Biochemist: An asparagine in one target loop takes hydrogen bonds from the backbone of this nanobody's CDR3. The target is a GntR family transcriptional regulator from Actinomycetes, and both chains are numbered sequentially.

Target: MFVLIDPTTVTPVFTQIAESIATQIATGTVATGSRLPAAKELADSLGVNVHTVLRAYQELRDDGQVELRRGRGAVVLGVPTAEGVRVAVAQAAAEAKAAGIPIGTLLALIRKEYES

Starting nanobody: QVQLQESGGGSVQAGGSLKLSCAASGRSLSTSTMGWFRQAPGQDREFVATIFGGGGTYYADSVKGRFTISRDNAKNTGYLQMNSLKPEDTAVYYCAALIAGEGEDGEDRWYWGQGTQVTVSS

The predicted pose of the binder on its target:
């Protein structure tokens, strides 16, 4: 499992770790049912405080993407999304691409609709 | 306090090579993640390469196969070997190091060098 931490952003390190793992779960790079590395192991490999990784894992659990089990560590559950949402997102992306709408514009339209 | 000082920049012809150094003082970086970033005029600073605290490496696609990141823990120094340089590699190159916080509340913190100019002529 690969995690890149970007020093040029104001996003906290634990958030960057959580977002990186969530993206890899969503893309299938990290498979449903697999185990994430032990927090100490990942922390050592990244050169970060172990509590930074623990906080990232807790955020993934709170979002429903992993389950923290005693004796089994963090087990990947998948992306917490409804089938209807997944289908609608795929359709919106396809139509935006066909119309030449940039991704930034699509994201702005989605944000506006979600917040209304 | 950690201070990072880049060196080894300069001017070369396209196809040439340069080796950048990032000397650290104030703290050992033997288990720290270190990275190289670059900034061309009028552009945002972009990722080039990283060497993780555990020793793994990762490269931007634009430099993969041409650049090699490494470090010498005895000298507390990181390196970026740049081969087959292109005019589009022209930028100020910065090193950065991530220092792990300690204890339950310790925050991880980035430190930056001041940058070294690399110019590649066509």
């Amino acid at each position: 499992m690969f995690v890149l931490i970007d020093p040029t952003t104001v996003t906290p390190v634990f958030t960057q770790i959580a977002e990186s793992i969530a993206t890899q779960i969503a893309t299938g790079t990290v498979a449903t049912g697999s185990r994430l590395p032990a927090a100490k192991e990942l922390a050592d490999s990244l050169g970060v405080n172990v509590h930074t990784v623990l906080r990232a894992y807790q955020e993934l659990r709170d979002d429903g993407q992993v389950e923290l089990r005693r004796g089994r560590g963090a087990v990947v559950l998948g992306v917490p999304t409804a089938e209807g949402v997944r289908v609608a997102v795929a359709q919106a992306a396809a139509e935006a691409k066909a119309a030449g709408i940039p991704i930034g514009t699509l994201l702005a339209l989605i944000r506006k609709e979600y917040e209304s | 306090q950690v201070q990072l000082q880049e060196s080894g920049g300069g001017s070369v012809q396209a196809g040439g090579s340069l080796k950048l150094s990032c000397a650290a003082s104030g703290r050992s970086l033997s288990t720290s993640t270190m990275g190289w970033f670059r900034q061309a005029p009028g552009q945002d600073r972009e990722f080039v390469a990283t060497i993780f605290g555990g020793g793994g490496t990762y490269y931007a696609d634009s430099v993969k196969g041409r650049f090699t990141i490494s470090r010498d823990n005895a000298k507390n120094t990181g390196y970026l070997q740049m081969n087959s340089l292109k005019p589009e590699d022209t930028a100020v190159y910065y090193c950065a190091a991530l220092i792990a916080g300690e204890g339950e509340d310790g925050e991880d913190r980035w430190y930056w060098g001041q940058g070294t100019q690399v110019t590649v002529s066509s």

Structural biologist: That is Asn49. All structures and binding outcomes here are computed, not measured.

Biochemist: Do the binder mutations phenylalanine 52 to tyrosine and leucine 98 to phenylalanine improve affinity?

Structural biologist: No, predicted affinity drops sharply. Phe52 in CDR2 rests against target Phe2, Leu4 and Leu46, and Leu98 in CDR3 against Val48. Added bulk may crowd either hydrophobic contact, but no reliable pose emerges.

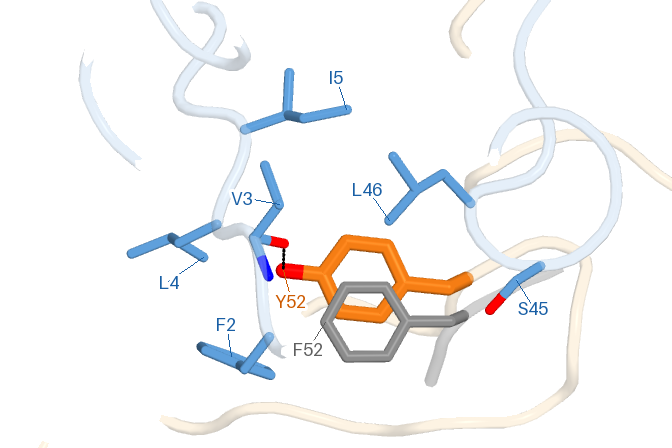
Phenylalanine 52 to tyrosine, with the old side chain gray, the new orange, and target residues including Phe2, Leu4 and Leu46 blue. Each close-up shows one of several predicted models, with close polar atoms joined by dashes; some don't hold up in repeat predictions, and the text doesn't count them.

Biochemist: Do glycine 54 to serine and tryptophan 110 to phenylalanine damage the interface?

Structural biologist: Yes, binding likely suffers. Ser54 keeps the backbone bond to target Ser45 and adds hydrogen bonding and packing there, while Phe110 still meets Ile5 and Pro7. These contacts don't explain the loss.

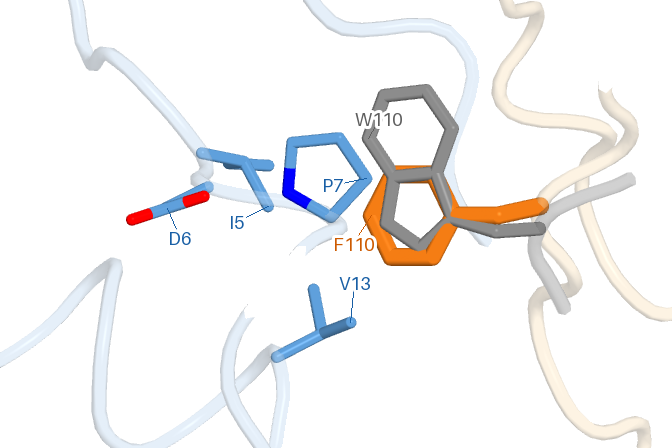
Tryptophan 110 to phenylalanine, near target Ile5 and Pro7.

Biochemist: How would threonine 31 to lysine with aspartate 108 to glutamate change engagement?

Structural biologist: They greatly weaken predicted engagement, leaving placement uncertain. Thr31 in CDR1 only grazes target Gly47, whereas Asp108 lies against Val48 and hydrogen-bonds to Thr52 and the Asn49 backbone. Glutamate may overreach, though this variant cannot separate the mutations.

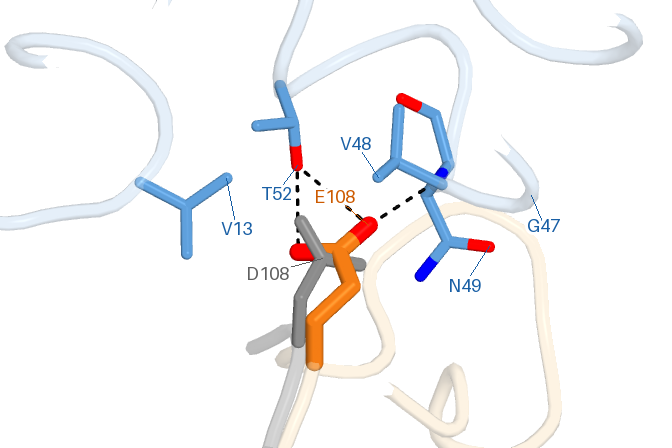
Aspartate 108 to glutamate, near target Val48, Asn49 and Thr52.

Biochemist: What happens with tyrosine 58 to asparagine?

Structural biologist: Binding probably deteriorates badly, and the model finds no convincing complex. This CDR2 tyrosine covers target Phe2 and Leu4, which a short polar amide may be unable to do.

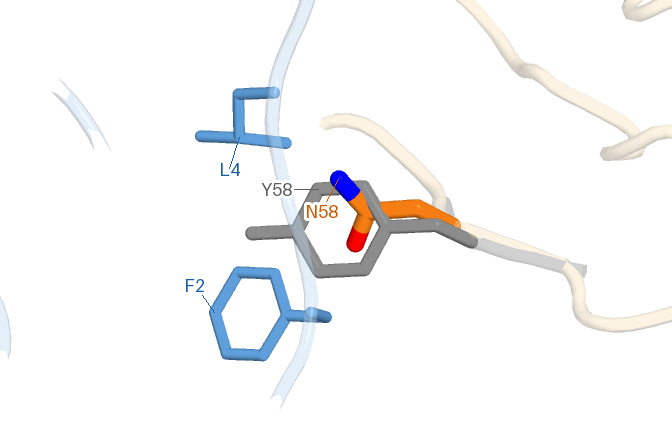
Tyrosine 58 to asparagine, near target Phe2 and Leu4.

Biochemist: Do threonine 31 to tryptophan and glycine 103 to arginine raise affinity?

Structural biologist: No, predicted affinity falls steeply, with no dependable pose. Gly103 bonds to target Asn49 through its backbone, and Thr31 skims Gly47. Either bulky replacement could disturb its loop.

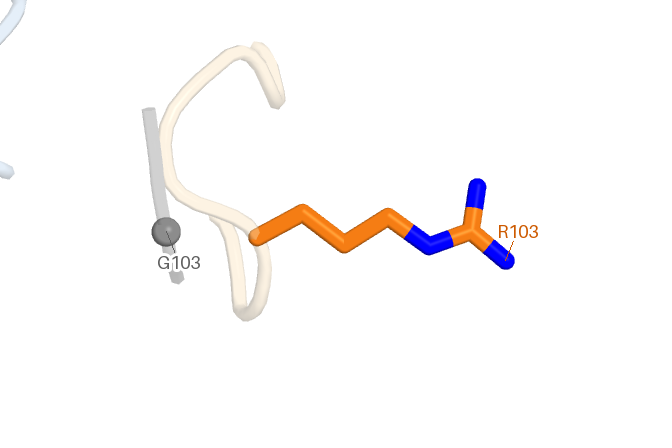
Glycine 103 to arginine, with no target residue close enough to draw.

Biochemist: Do tyrosine 58 to glutamine and glycine 101 to serine harm the interface?

Structural biologist: Yes, binding likely suffers greatly, and the arrangement is unresolved. The ring covering target Phe2 and Leu4 goes, as does a flexible glycine whose backbone bonds to Asn49. Either could matter.

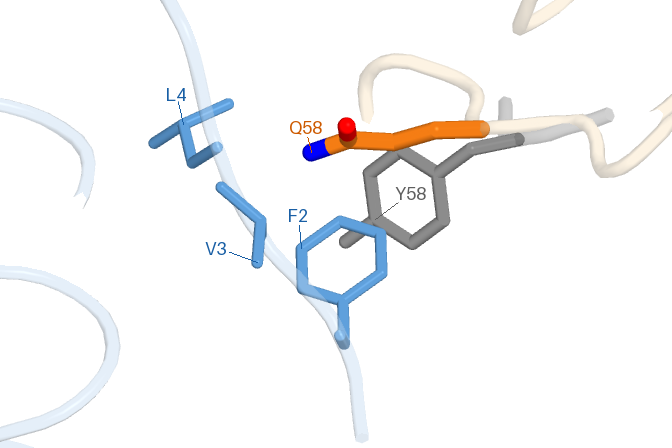
Tyrosine 58 to glutamine, near target Phe2 and Leu4.

Biochemist: How would leucine 98 to phenylalanine alone affect engagement?

Structural biologist: It weakens predicted engagement severely, without a credible pose. The space beside target Val48 seems to suit leucine better than a rigid ring. This could account for the first variant, leaving Tyr52's own effect unknown.

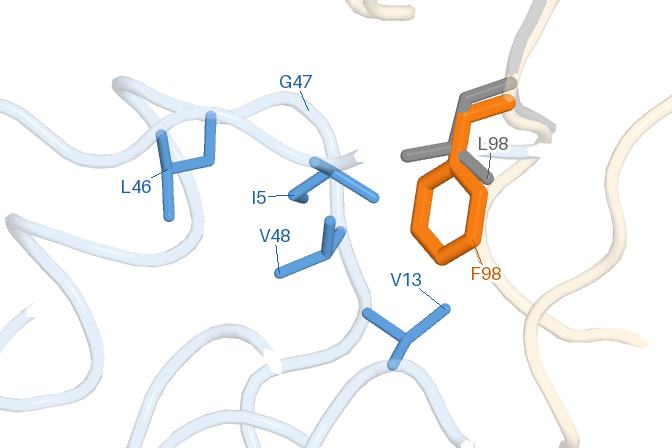
Leucine 98 to phenylalanine, near target Ile5, Val13 and Val48.

Biochemist: What happens when the binder carries glycine 103 to serine?

Structural biologist: Binding probably deteriorates, and the pose is doubtful. Since even serine is unfavorable, the loop may need glycine's conformational freedom to present its backbone to target Asn49.

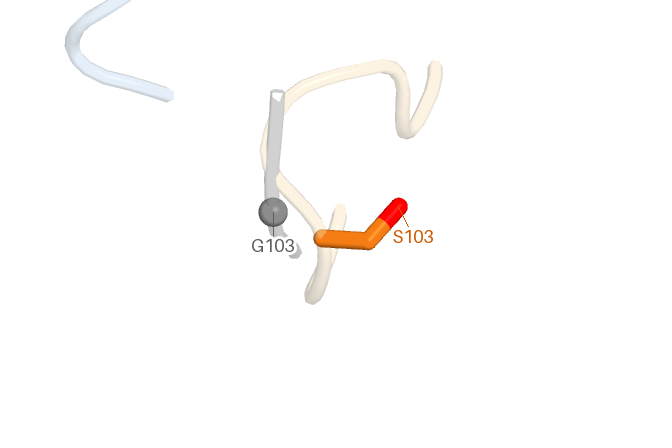
Glycine 103 to serine, with no target residue within drawing range.

Biochemist: Does phenylalanine 52 to leucine improve affinity?

Structural biologist: Yes, predicted affinity improves, making this the running best. Leucine trades the ring's packing for light contact with target Val3, Ser45 and Leu46. Binder Arg45 gains target Thr8 and Leu98 gains Ile5, while Tyr58 loses Leu4. The smaller residue may let the nanobody settle differently.

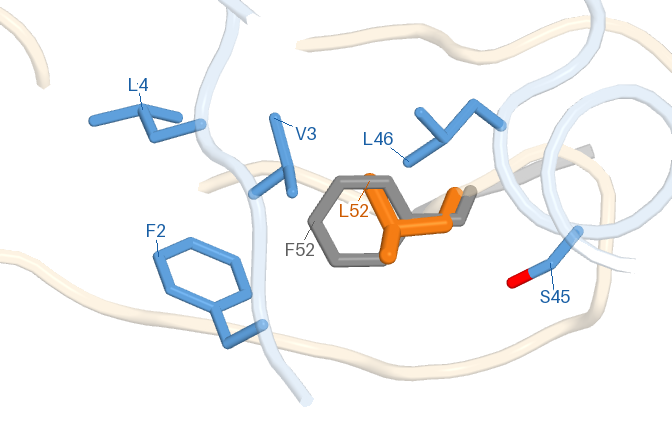
Phenylalanine 52 to leucine, near target Phe2, Val3, Leu4, Ser45 and Leu46.

Biochemist: With Leu52 kept, does tyrosine 58 to lysine damage the interface?

Structural biologist: Yes, binding likely suffers. Lysine still lies against target Phe2, presumably through its hydrocarbon stem, but over in CDR3, Gly106 loses its backbone bond to Asn49.

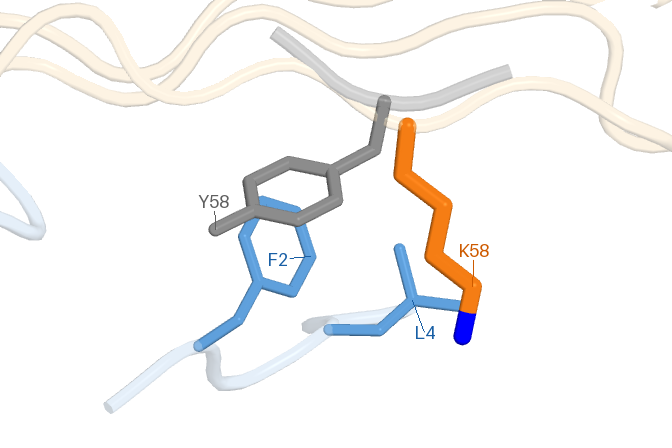
Tyrosine 58 to lysine, near target Phe2 and Leu4.

Biochemist: How would glycine 53 to glutamine with glutamate 102 to leucine change engagement?

Structural biologist: They weaken predicted engagement drastically, and no pose is trustworthy. Gly53 bonds backbone to backbone with target Ser45, where room may be limited. Glu102 only brushes Asn49, but losing its charge could also matter.

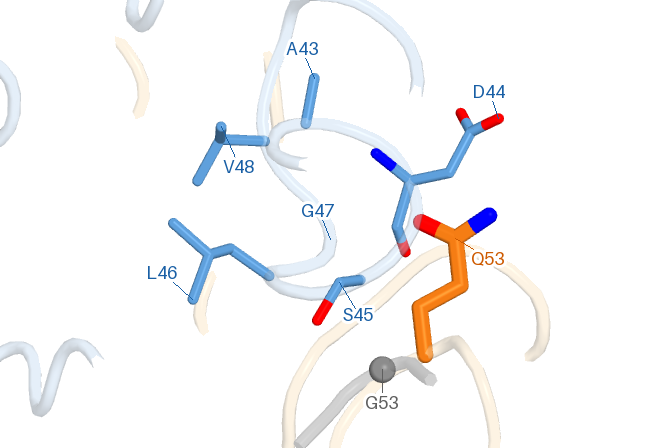
Glycine 53 to glutamine, near target Asp44, Ser45 and Leu46.

Biochemist: And what happens with glycine 53 to tyrosine, again with glutamate 102 to leucine?

Structural biologist: Binding probably deteriorates greatly, again without a settled pose. Crowding at target Ser45 is plausible, but both variants share Leu102, so the cause stays open.

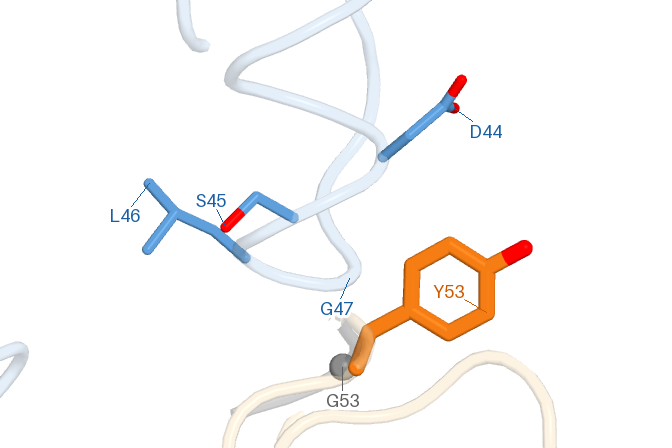
Glycine 53 to tyrosine, near target Asp44, Ser45 and Leu46.

Biochemist: Does glycine 53 to alanine improve affinity?

Structural biologist: Yes, predicted affinity rises, and Ala53 joins Leu52 in the running best. The backbone bond to target Ser45 persists, with no new contact to explain the gain. A methyl group may steady the loop without crowding it.

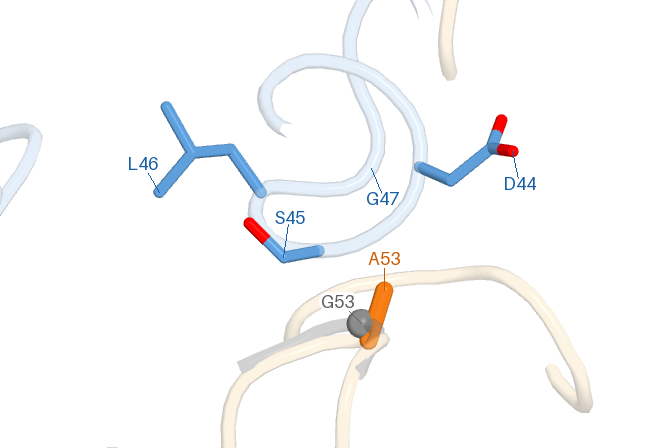
Glycine 53 to alanine, near target Asp44, Ser45 and Leu46.

Biochemist: Do threonine 31 to lysine and tyrosine 58 to lysine now damage the interface?

Structural biologist: No, they likely benefit binding, and both enter the running best. Contacts are unchanged, with Lys31 grazing target Gly47 and Lys58 against Phe2, so the reason is unclear. Lys58 was unfavorable earlier, and either Lys31 or Ala53 could make the difference. Tolerance of Lys31 also casts suspicion on Glu108 in the third variant.

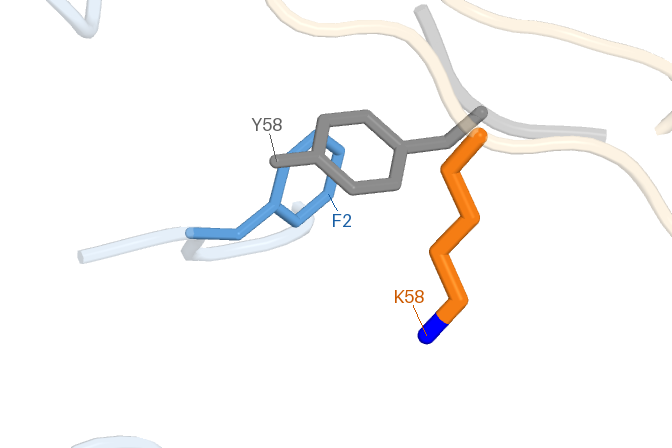
Tyrosine 58 to lysine, beside target Phe2.

Biochemist: How would tryptophan 110 to isoleucine change engagement?

Structural biologist: It weakens predicted engagement. The broad indole in CDR3 spans target Ile5 and Pro7, while isoleucine reaches only Pro7, probably covering too little hydrophobic surface.

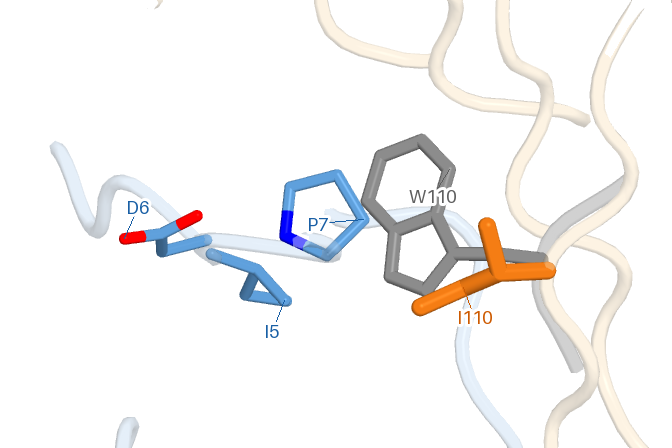
Tryptophan 110 to isoleucine, near target Ile5 and Pro7.

Biochemist: What happens with leucine 98 to tyrosine?

Structural biologist: Binding probably deteriorates sharply. Tyrosine retains target Ile5 and Val48 and adds Val13, and binder Thr33 gains Ile5. However, Gly101, Gly103 and Gly106 all lose their backbone bonds to Asn49, suggesting the ring displaces CDR3.

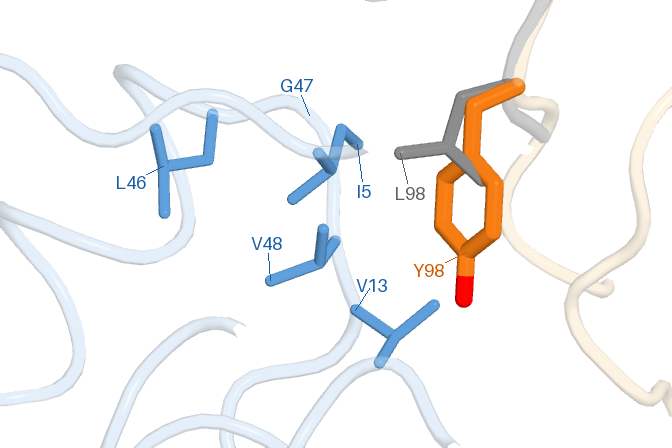
Leucine 98 to tyrosine, near target Ile5, Val13 and Val48.

Biochemist: Which design is best overall?

Structural biologist: The one carrying Lys31, Leu52, Ala53 and Lys58. Its interface is confidently modelled, and its predicted binding is far better than at the start.

Final nanobody: QVQLQESGGGSVQAGGSLKLSCAASGRSLSKSTMGWFRQAPGQDREFVATILAGGGTKYADSVKGRFTISRDNAKNTGYLQMNSLKPEDTAVYYCAALIAGEGEDGEDRWYWGQGTQVTVSS

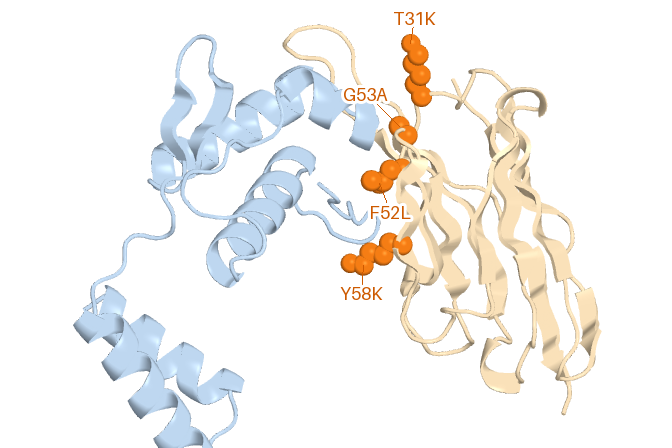
The final complex, with the target pale blue, the binder pale orange and the changed side chains as orange spheres.

Biochemist: So what does this target want from a binder?

Structural biologist: The predictions favor a CDR3 that presents the backbones of Gly101, Gly103 and Gly106 to target Asn49, with Asp108 bonding to Asn49 and target Thr52. Leu98 suits target Ile5 and Val48, and the broad Trp110 covers Ile5 and Pro7, with framework Phe37 and Trp112 on Pro7 and Thr8.

In CDR2, they favor a moderately sized hydrophobic Leu52 against target Phe2 and Leu46, and small residues, Ala53 and Gly54, bonding to the Ser45 backbone. Position 58 seems to need enough reach to lie on Phe2, with lysine favored only in the company of Lys31 and Ala53.

They disfavor aromatic rings at binder position 98, replacing Gly103, shrinking Trp110 and a short amide at 58. Extra packing appears a poor trade if it costs the hydrogen bonds to target Asn49.